# Mutations in a nanobody directed at antitoxin HicB

Target, antitoxin HicB: MNVRHHTYRIIWSREDGEYVGLCAEFPSLSWLHGNQAKALAGIVRVVGETVSDMEAHGEAPPEPMSAKSYSGKFQVRTPPERHKALAMQATEQGVSINRYVTDKLCA

Starting nanobody, numbered sequentially rather than by an antibody scheme: QWQLVESGGGLVQAGGSLRLSCTASGFTSPISQMGWYRQTAGNEREWVAFILESGLPFYADSVKGRFTISRDNAKNTVYLQMNSLKPEDTAVYYCAAREESRVSQSWGQGTPVTVSS

Here is the predicted structure of the unmutated complex.
Amino acid sequence: MNVRHHTYRIIWSREDGEYVGLCAEFPSLSWLHGNQAKALAGIVRVVGETVSDMEAHGEAPPEPMSAKSYSGKFQVRTPPERHKALAMQATEQGVSINRYVTDKLCA
Amino acid sequence: QWQLVESGGGLVQAGGSLRLSCTASGFTSPISQMGWYRQTAGNEREWVAFILESGLPFYADSVKGRFTISRDNAKNTVYLQMNSLKPEDTAVYYCAAREESRVSQSWGQGTPVTVSS
């Protein structure tokens, strides 16, 4: 597994007074550093060691989201009244409920 | 209200040992990381060590082999065993804890450590 393919983010934290390195596939991991580049290098290292530890214990680490295939199909559960409202709005717009919902999610 | 309560700092001779502890309370979600940072006057805060809820520890290169971090998840307590102390280890040591999925950490008040030659 190549941990450089995981999804990293560097954010300035006013509260911490430092940059925070984060990884989407490992939401519980972070790394703080005053230098932005070192914050990135640090979180990549922490993810790498965590993956190695998981593999050594027979656990399957999250694969990089960039390496995954997405079908475009997923299920959403909503309250019945909201489902009805979406169906009516899609009909009023002259589009399928799938298209209507996708436009709302991606707007 | 969350709290981080630190103890164990003080004055020690070079080559000596100290054990810091820090107990977290008032957190409403799991604490994913607990650790220690240190700071000297006029310098940036330096990461020392942290430990994951799983028990996996991480160390700065400057302290590897001399410091050992551990945690007791039942007590929400993190420990830092500092051995073979050097004058360059002199600093205010801060406990830090991160709740799961938060960006920011919660910080203790700091405990001074002085290593004399």

All structures and outcomes here are computed predictions, not experimental measurements.

1. Phe58Tyr, in the binder's CDR2, brings a large predicted loss of affinity. Phe58 lies against target Val46 and Glu49 on a helix, whereas the tyrosine variant cannot be placed reliably on the target. The only addition is a hydroxyl, which may lack room or a hydrogen-bond partner there.

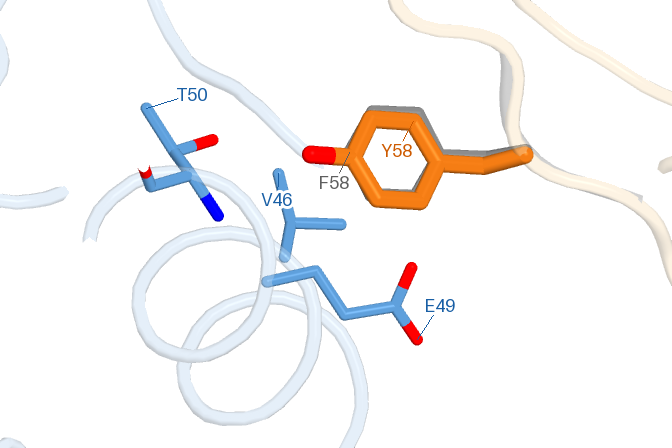
Phe58Tyr laid onto the earlier pose, with the old side chain gray, the new one orange, and target Val46, Glu49 and Thr50 blue. Only one of the repeated predictions is pictured each time, with dashes for its possible hydrogen bonds; the description keeps to bonds found in a majority of the models.

2. The Leu52Asp variant, also changed in CDR2, shows far poorer predicted binding than the starting design. Leu52 makes a nonpolar contact with target Leu29, and with aspartate no dependable pose emerges. A carboxylate probably pays to shed its water here without finding a charged partner.

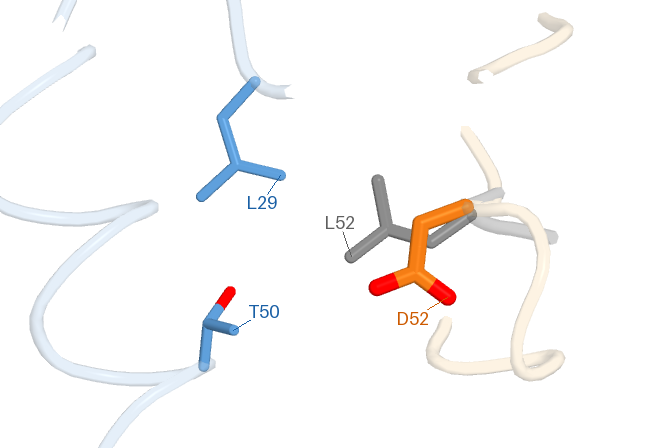
Leu52Asp superimposed on the earlier pose, beside target Leu29 and Thr50.

3. Arg98Leu, in CDR3, is expected to reduce binding to the target sharply. Arg98 both rests on target Ser30 and hydrogen-bonds to it. Leucine offers neither the reach nor the polar tip, a plausible cause, although its complex is too uncertain to inspect.

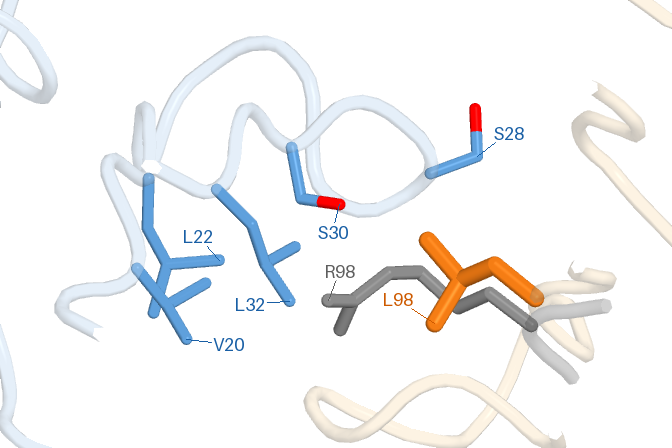
Arg98Leu near target Ser28, Ser30 and Leu32.

4. Computed affinity after Val103Pro and Gln105His, both in CDR3, stands about level with that of the starting design, which remains the current lead. Val103 touches Ile11 and Val20 on the target's strands, while proline reaches only Ile11. His105 retains glutamine's contacts and adds hydrogen bonds to target Asp16 and Ser30. A loss at one position may be offsetting a gain at the other.

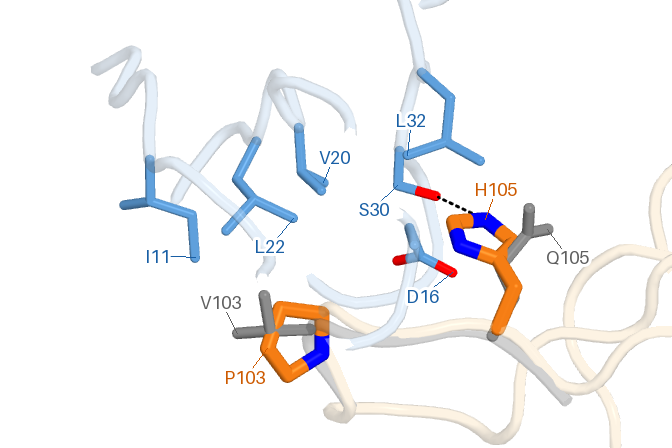
Val103Pro and Gln105His among target Ile11, Asp16, Val20, Ser30 and Leu32.

5. In the model, Gln105His alone appears to leave the binder better at binding, and this variant becomes the current lead. Like glutamine, histidine makes a backbone hydrogen bond to target Asp16 and touches target Leu32. Its ring, with two polar nitrogens, also lies against that aspartate and hydrogen-bonds to both it and target Ser30. Elsewhere, binder Tyr37 and Glu100 gain contact with target Leu32 and Pro27, respectively, though binder Lys64 approaches the like charge of target Arg45. By inference, Pro103 cancels this benefit in the preceding variant.

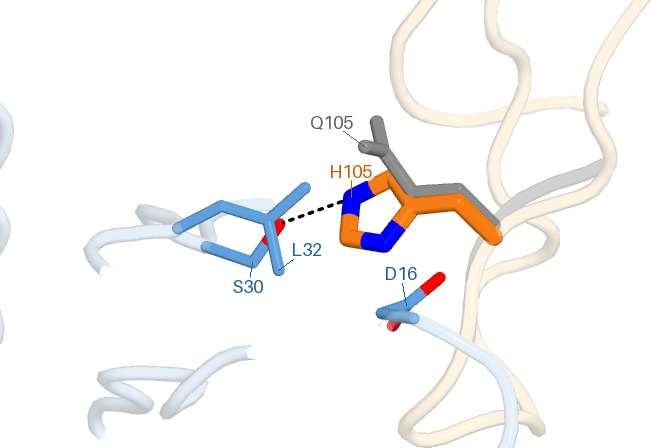
Gln105His with target Asp16, Ser30 and Leu32.

6. When Ser104Phe is modelled in CDR3, the complex is strongly destabilized. Serine hydrogen-bonds to Glu15 in a target loop, whereas phenylalanine merely leans on target Ser13 and Glu15. Neighbouring binder Val103 also loses target Ile11. The bulky ring seems a poor exchange for a hydroxyl that pairs with a carboxylate.

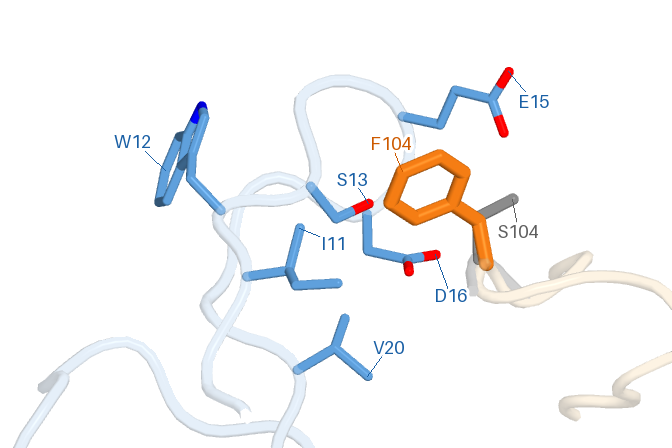
Ser104Phe beside target Ile11, Ser13 and Glu15.

7. Ser32Met in CDR1, together with Arg98Pro, brings a predicted loss of affinity. Methionine still touches target Ser28 but lacks serine's hydrogen bond to its backbone. Proline only grazes target Ser30 and forfeits the bond that Arg98 makes to the backbone of target Pro27 in the current lead. Binder Arg102 takes over that bond, but binder Gln33 loses contacts with target Leu29 and Ser30. This variant alone cannot divide the cost between its mutations.

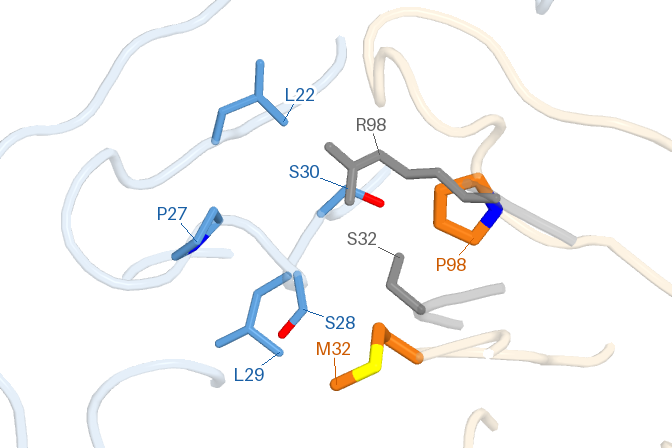
Ser32Met and Arg98Pro along the target loop from Pro27 to Ser30.

8. The Val103Leu variant shows poorer computed binding. In the current lead, valine sits on a hydrophobic patch formed by target Ile11, Val20 and Leu22, of which leucine keeps only Leu22. Both side chains are nonpolar, so shape is the likely issue: valine is shorter and branches closer to the backbone.

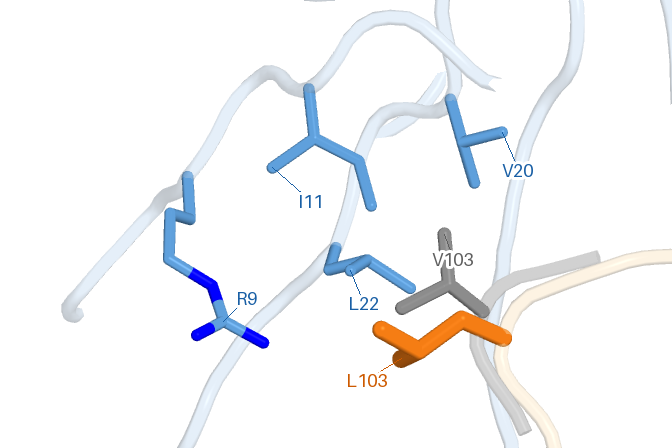
Val103Leu over target Ile11, Val20 and Leu22.

9. The variant combining Gln33Arg in CDR1 with Arg98Lys is predicted to bind the target far more weakly. Gln33 hydrogen-bonds to the backbone and side chain of target Ser30, and Arg98 to the backbone of target Pro27. The new residues yield no trustworthy pose. Arginine may crowd this loop, and lysine may fail to reproduce the reach of Arg98, but their effects cannot be separated.

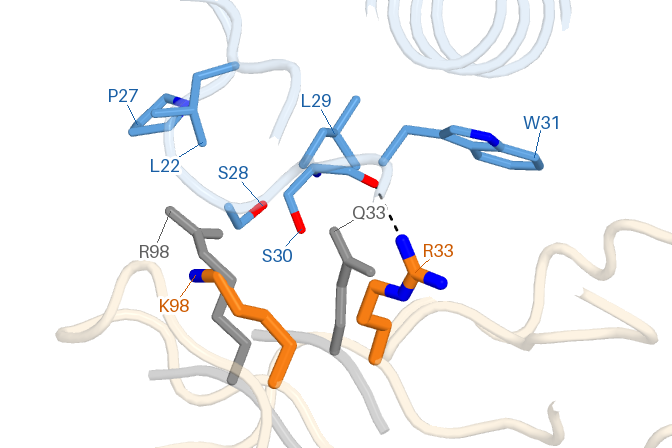
Gln33Arg and Arg98Lys facing target residues Pro27 to Trp31.

10. Predicted affinity after Glu100Leu, in CDR3, stands roughly level with that of the current lead, and the mutation is not kept. Glutamate lies against target Pro27 and Ser28, leucine against Ser28 alone. Neither the charge nor the contact with proline seems essential.

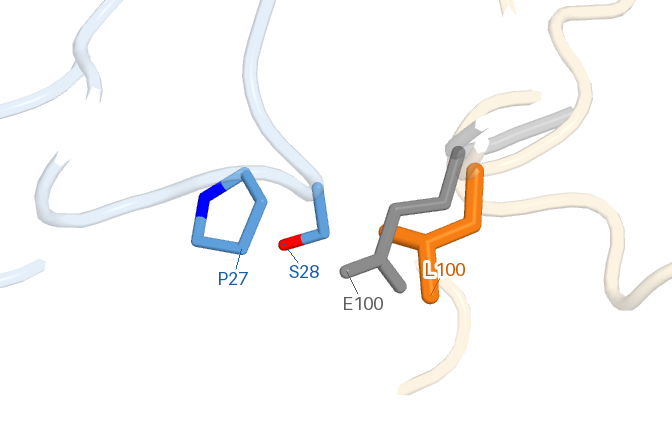
Glu100Leu next to target Pro27 and Ser28.

11. In the model, Arg98Pro alone appears to leave the binder worse at binding. Again the bond to target Pro27 passes from position 98 to binder Arg102, proline scarcely reaches target Ser30, and binder Gln33 loses a hydrogen bond to that serine. Proline is therefore enough to cause a loss without Ser32Met, probably by loosening the hold on this loop.

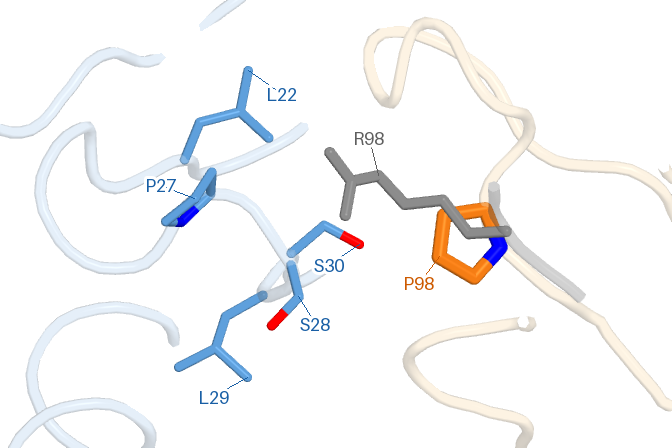
Arg98Pro with target Leu22 and the loop from Pro27 to Ser30.

12. When Tyr59Gly in CDR2 and Glu100Asp are modelled together, the complex is destabilized. Position 59 only brushes target Arg45, before and after. The shorter aspartate withdraws from target Pro27 and hardly meets target Ser28. Since leucine is tolerated at 100, added flexibility from glycine beside binder Phe58 may contribute, but neither mutation is tested alone.

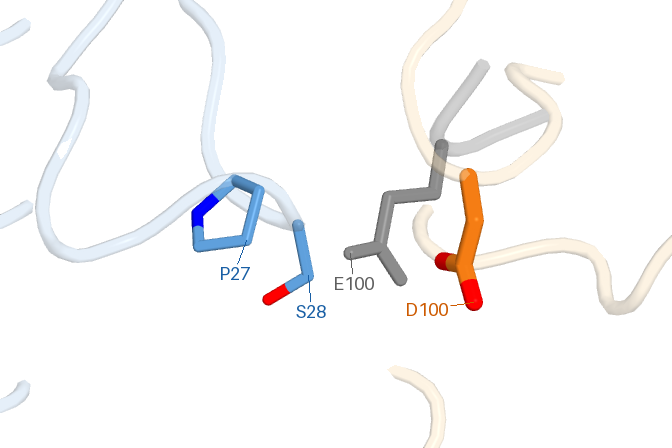
Glu100Asp beside target Pro27 and Ser28.

13. Gln33Leu brings little predicted change in affinity and is not carried forward. Glutamine's hydrogen bonds to target Ser30 disappear, and leucine only skims target Ser28 and Ser30, while binder His105 gains contact with target Val20. Those bonds may be worth little overall, since polar groups must give up bonds to water to form them.

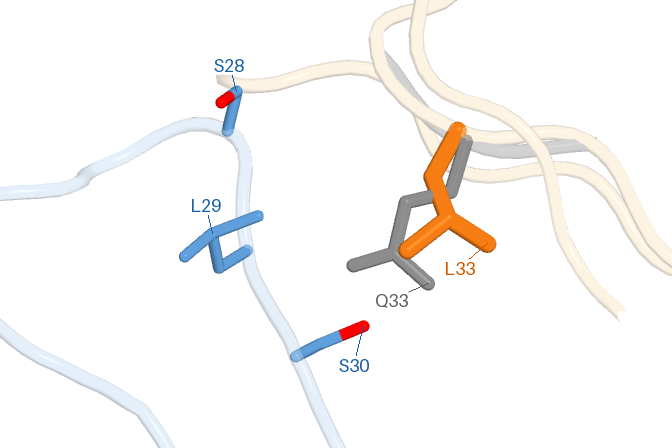
Gln33Leu facing target Ser28, Leu29 and Ser30.

14. The variant with Ser29Gly in CDR1 and Phe50Val in CDR2 shows better predicted binding and becomes the current lead. Binder position 29 makes no lasting contact in either form. Phe50 touches target Trp31 and Val46, while valine keeps only Trp31. However, binder Phe58 now reaches that tryptophan and binder Leu56 meets target Glu49, although binder His105 loses its bond to target Ser30. The smaller residue may let its neighbours settle, but this pair alone does not establish which mutation helps.

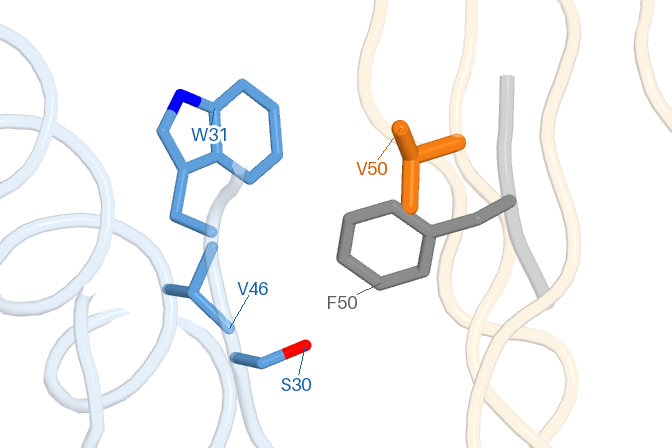
Phe50Val with target Ser30, Trp31 and Val46.

15. Arg98Ser is expected to reduce binding to the target. Serine lacks arginine's bond to the backbone of target Pro27 and makes only marginal contact with target Ser30. Binder Gln33 and His105 also lose hydrogen bonds, to target Ser30 and Asp16 respectively. Polarity without length appears insufficient here.

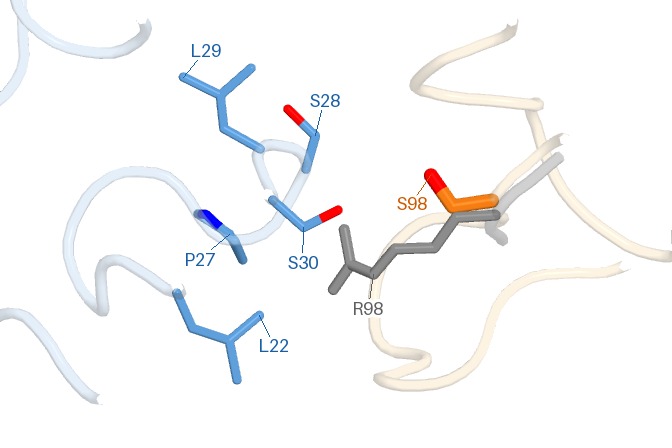
Arg98Ser opposite the target loop from Pro27 to Ser30.

16. Computed affinity after Gln33Ile stands above that of the current lead, and the mutation is kept. Isoleucine gives up glutamine's hydrogen bonds to target Ser30 and scarcely touches it, while binder Arg98 loses its bond to target Pro27. The contacts do not explain the gain. A β-branched residue might steady the local backbone, but the comparison with leucine is imperfect because that variant derives from an earlier lead.

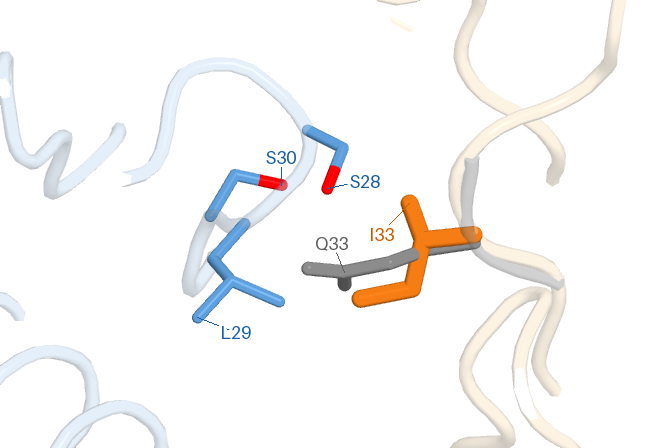
Gln33Ile near target Ser28, Leu29 and Ser30.

17. In the model, Phe58Met appears to leave the binder much worse at binding. Methionine retains target Val46 and Glu49 but misses target Trp31, which the ring reaches. Binder Val50 also loses that tryptophan, and binder Leu52 loses target Val46. Hydrogen bonds regained by binder Arg98 and His105 do not compensate. Taken with the tyrosine result, this suggests that the cluster needs a rigid, wholly nonpolar ring.

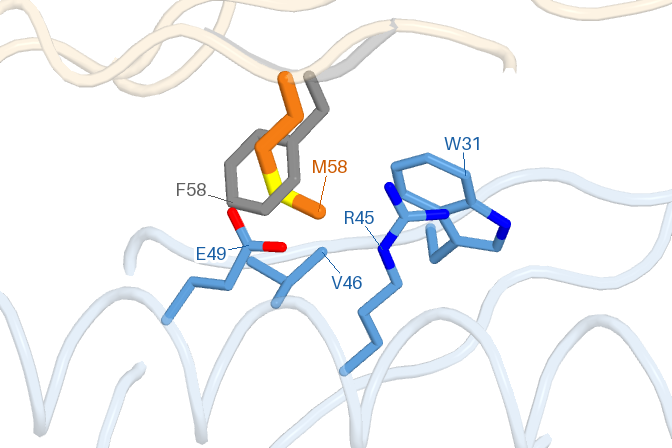
Phe58Met among target Trp31, Arg45, Val46 and Glu49.

18. When the reversion Val50Phe is modelled, the complex is destabilized. Phenylalanine keeps target Trp31 and recovers target Val46, but binder Leu52, Leu56 and Phe58 lose target Val46, Glu49 and Trp31, respectively. This isolates position 50 and supports a role for valine in the earlier paired gain. The larger residue seems to make its own contact at its neighbours' expense.

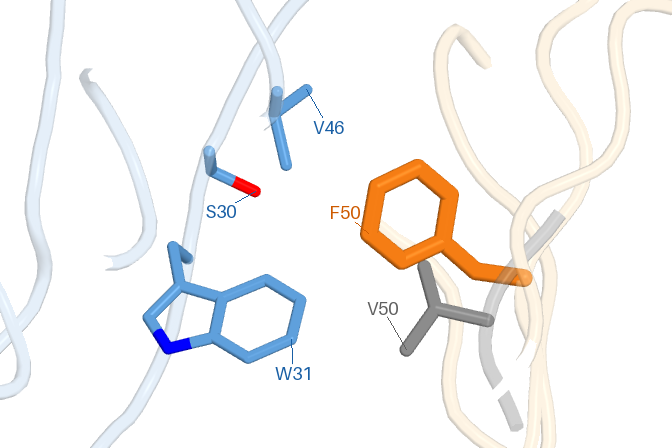
Val50Phe beside target Ser30, Trp31 and Val46.

19. Leu56Asn in CDR2, combined with His105Lys, brings a large predicted loss of affinity. Leu56 lies along target Glu49 and Asp53, and His105 engages target Asp16 and Leu32. The variant has no reliable pose from which to read contacts. Asparagine offers less nonpolar surface, and lysine, though complementary in charge to aspartate, lacks histidine's ring; either or both could be responsible.

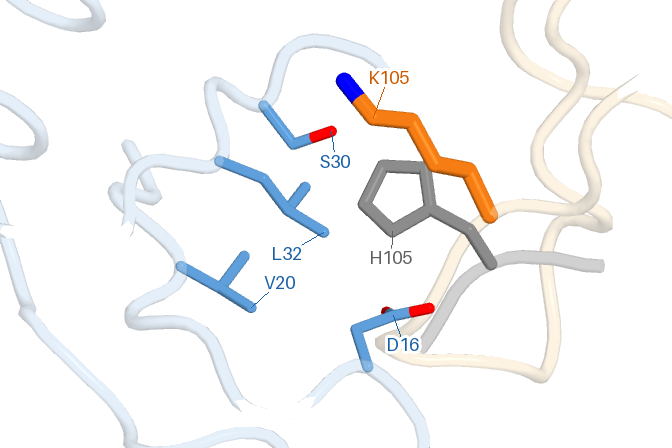
His105Lys with target Asp16, Val20, Ser30 and Leu32.

The best design overall is variant 16, which carries Ser29Gly, Gln33Ile, Phe50Val and Gln105His. It has a confidently modelled interface and is predicted to bind far better than the starting nanobody.

Final sequence: QWQLVESGGGLVQAGGSLRLSCTASGFTGPISIMGWYRQTAGNEREWVAVILESGLPFYADSVKGRFTISRDNAKNTVYLQMNSLKPEDTAVYYCAAREESRVSHSWGQGTPVTVSS

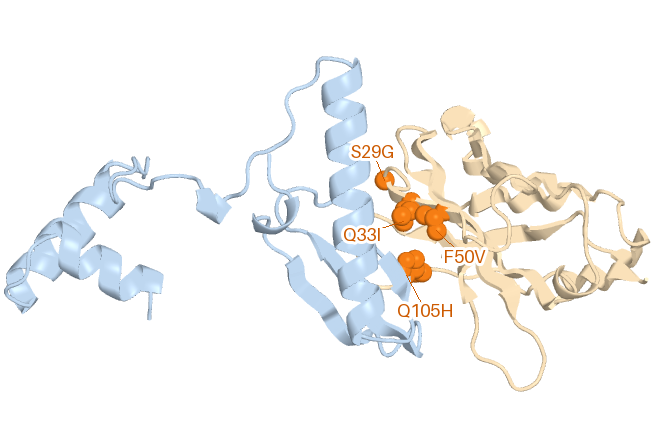
The final complex, with the target pale blue, the binder pale orange, and side chains that differ from the start as orange spheres.

Against HicB, the predictions favor a closely fitted nonpolar CDR2 over target Trp31 and the helix bearing Val46. That means phenylalanine at binder position 58, compact valine at 50, and leucine at 52 and, less certainly, 56. In CDR3 they favor valine at 103 for the hydrophobic patch, serine at 104 for target Glu15, histidine at 105 for target Asp16 and Leu32, and the long arginine at 98 against target Ser30. Isoleucine suits position 33 despite little contact, and position 100 tolerates leucine. The binder's framework residues Tyr37, Arg45, Trp47 and Trp107 also meet the target, but are never varied.

The predictions disfavor a hydroxyl or flexible chain at 58, a negative charge at 52, extra bulk at 50, 103 or 104, and shorter residues at 98. They appear to reward the joint fit of neighbouring side chains more than simply adding hydrogen bonds or size.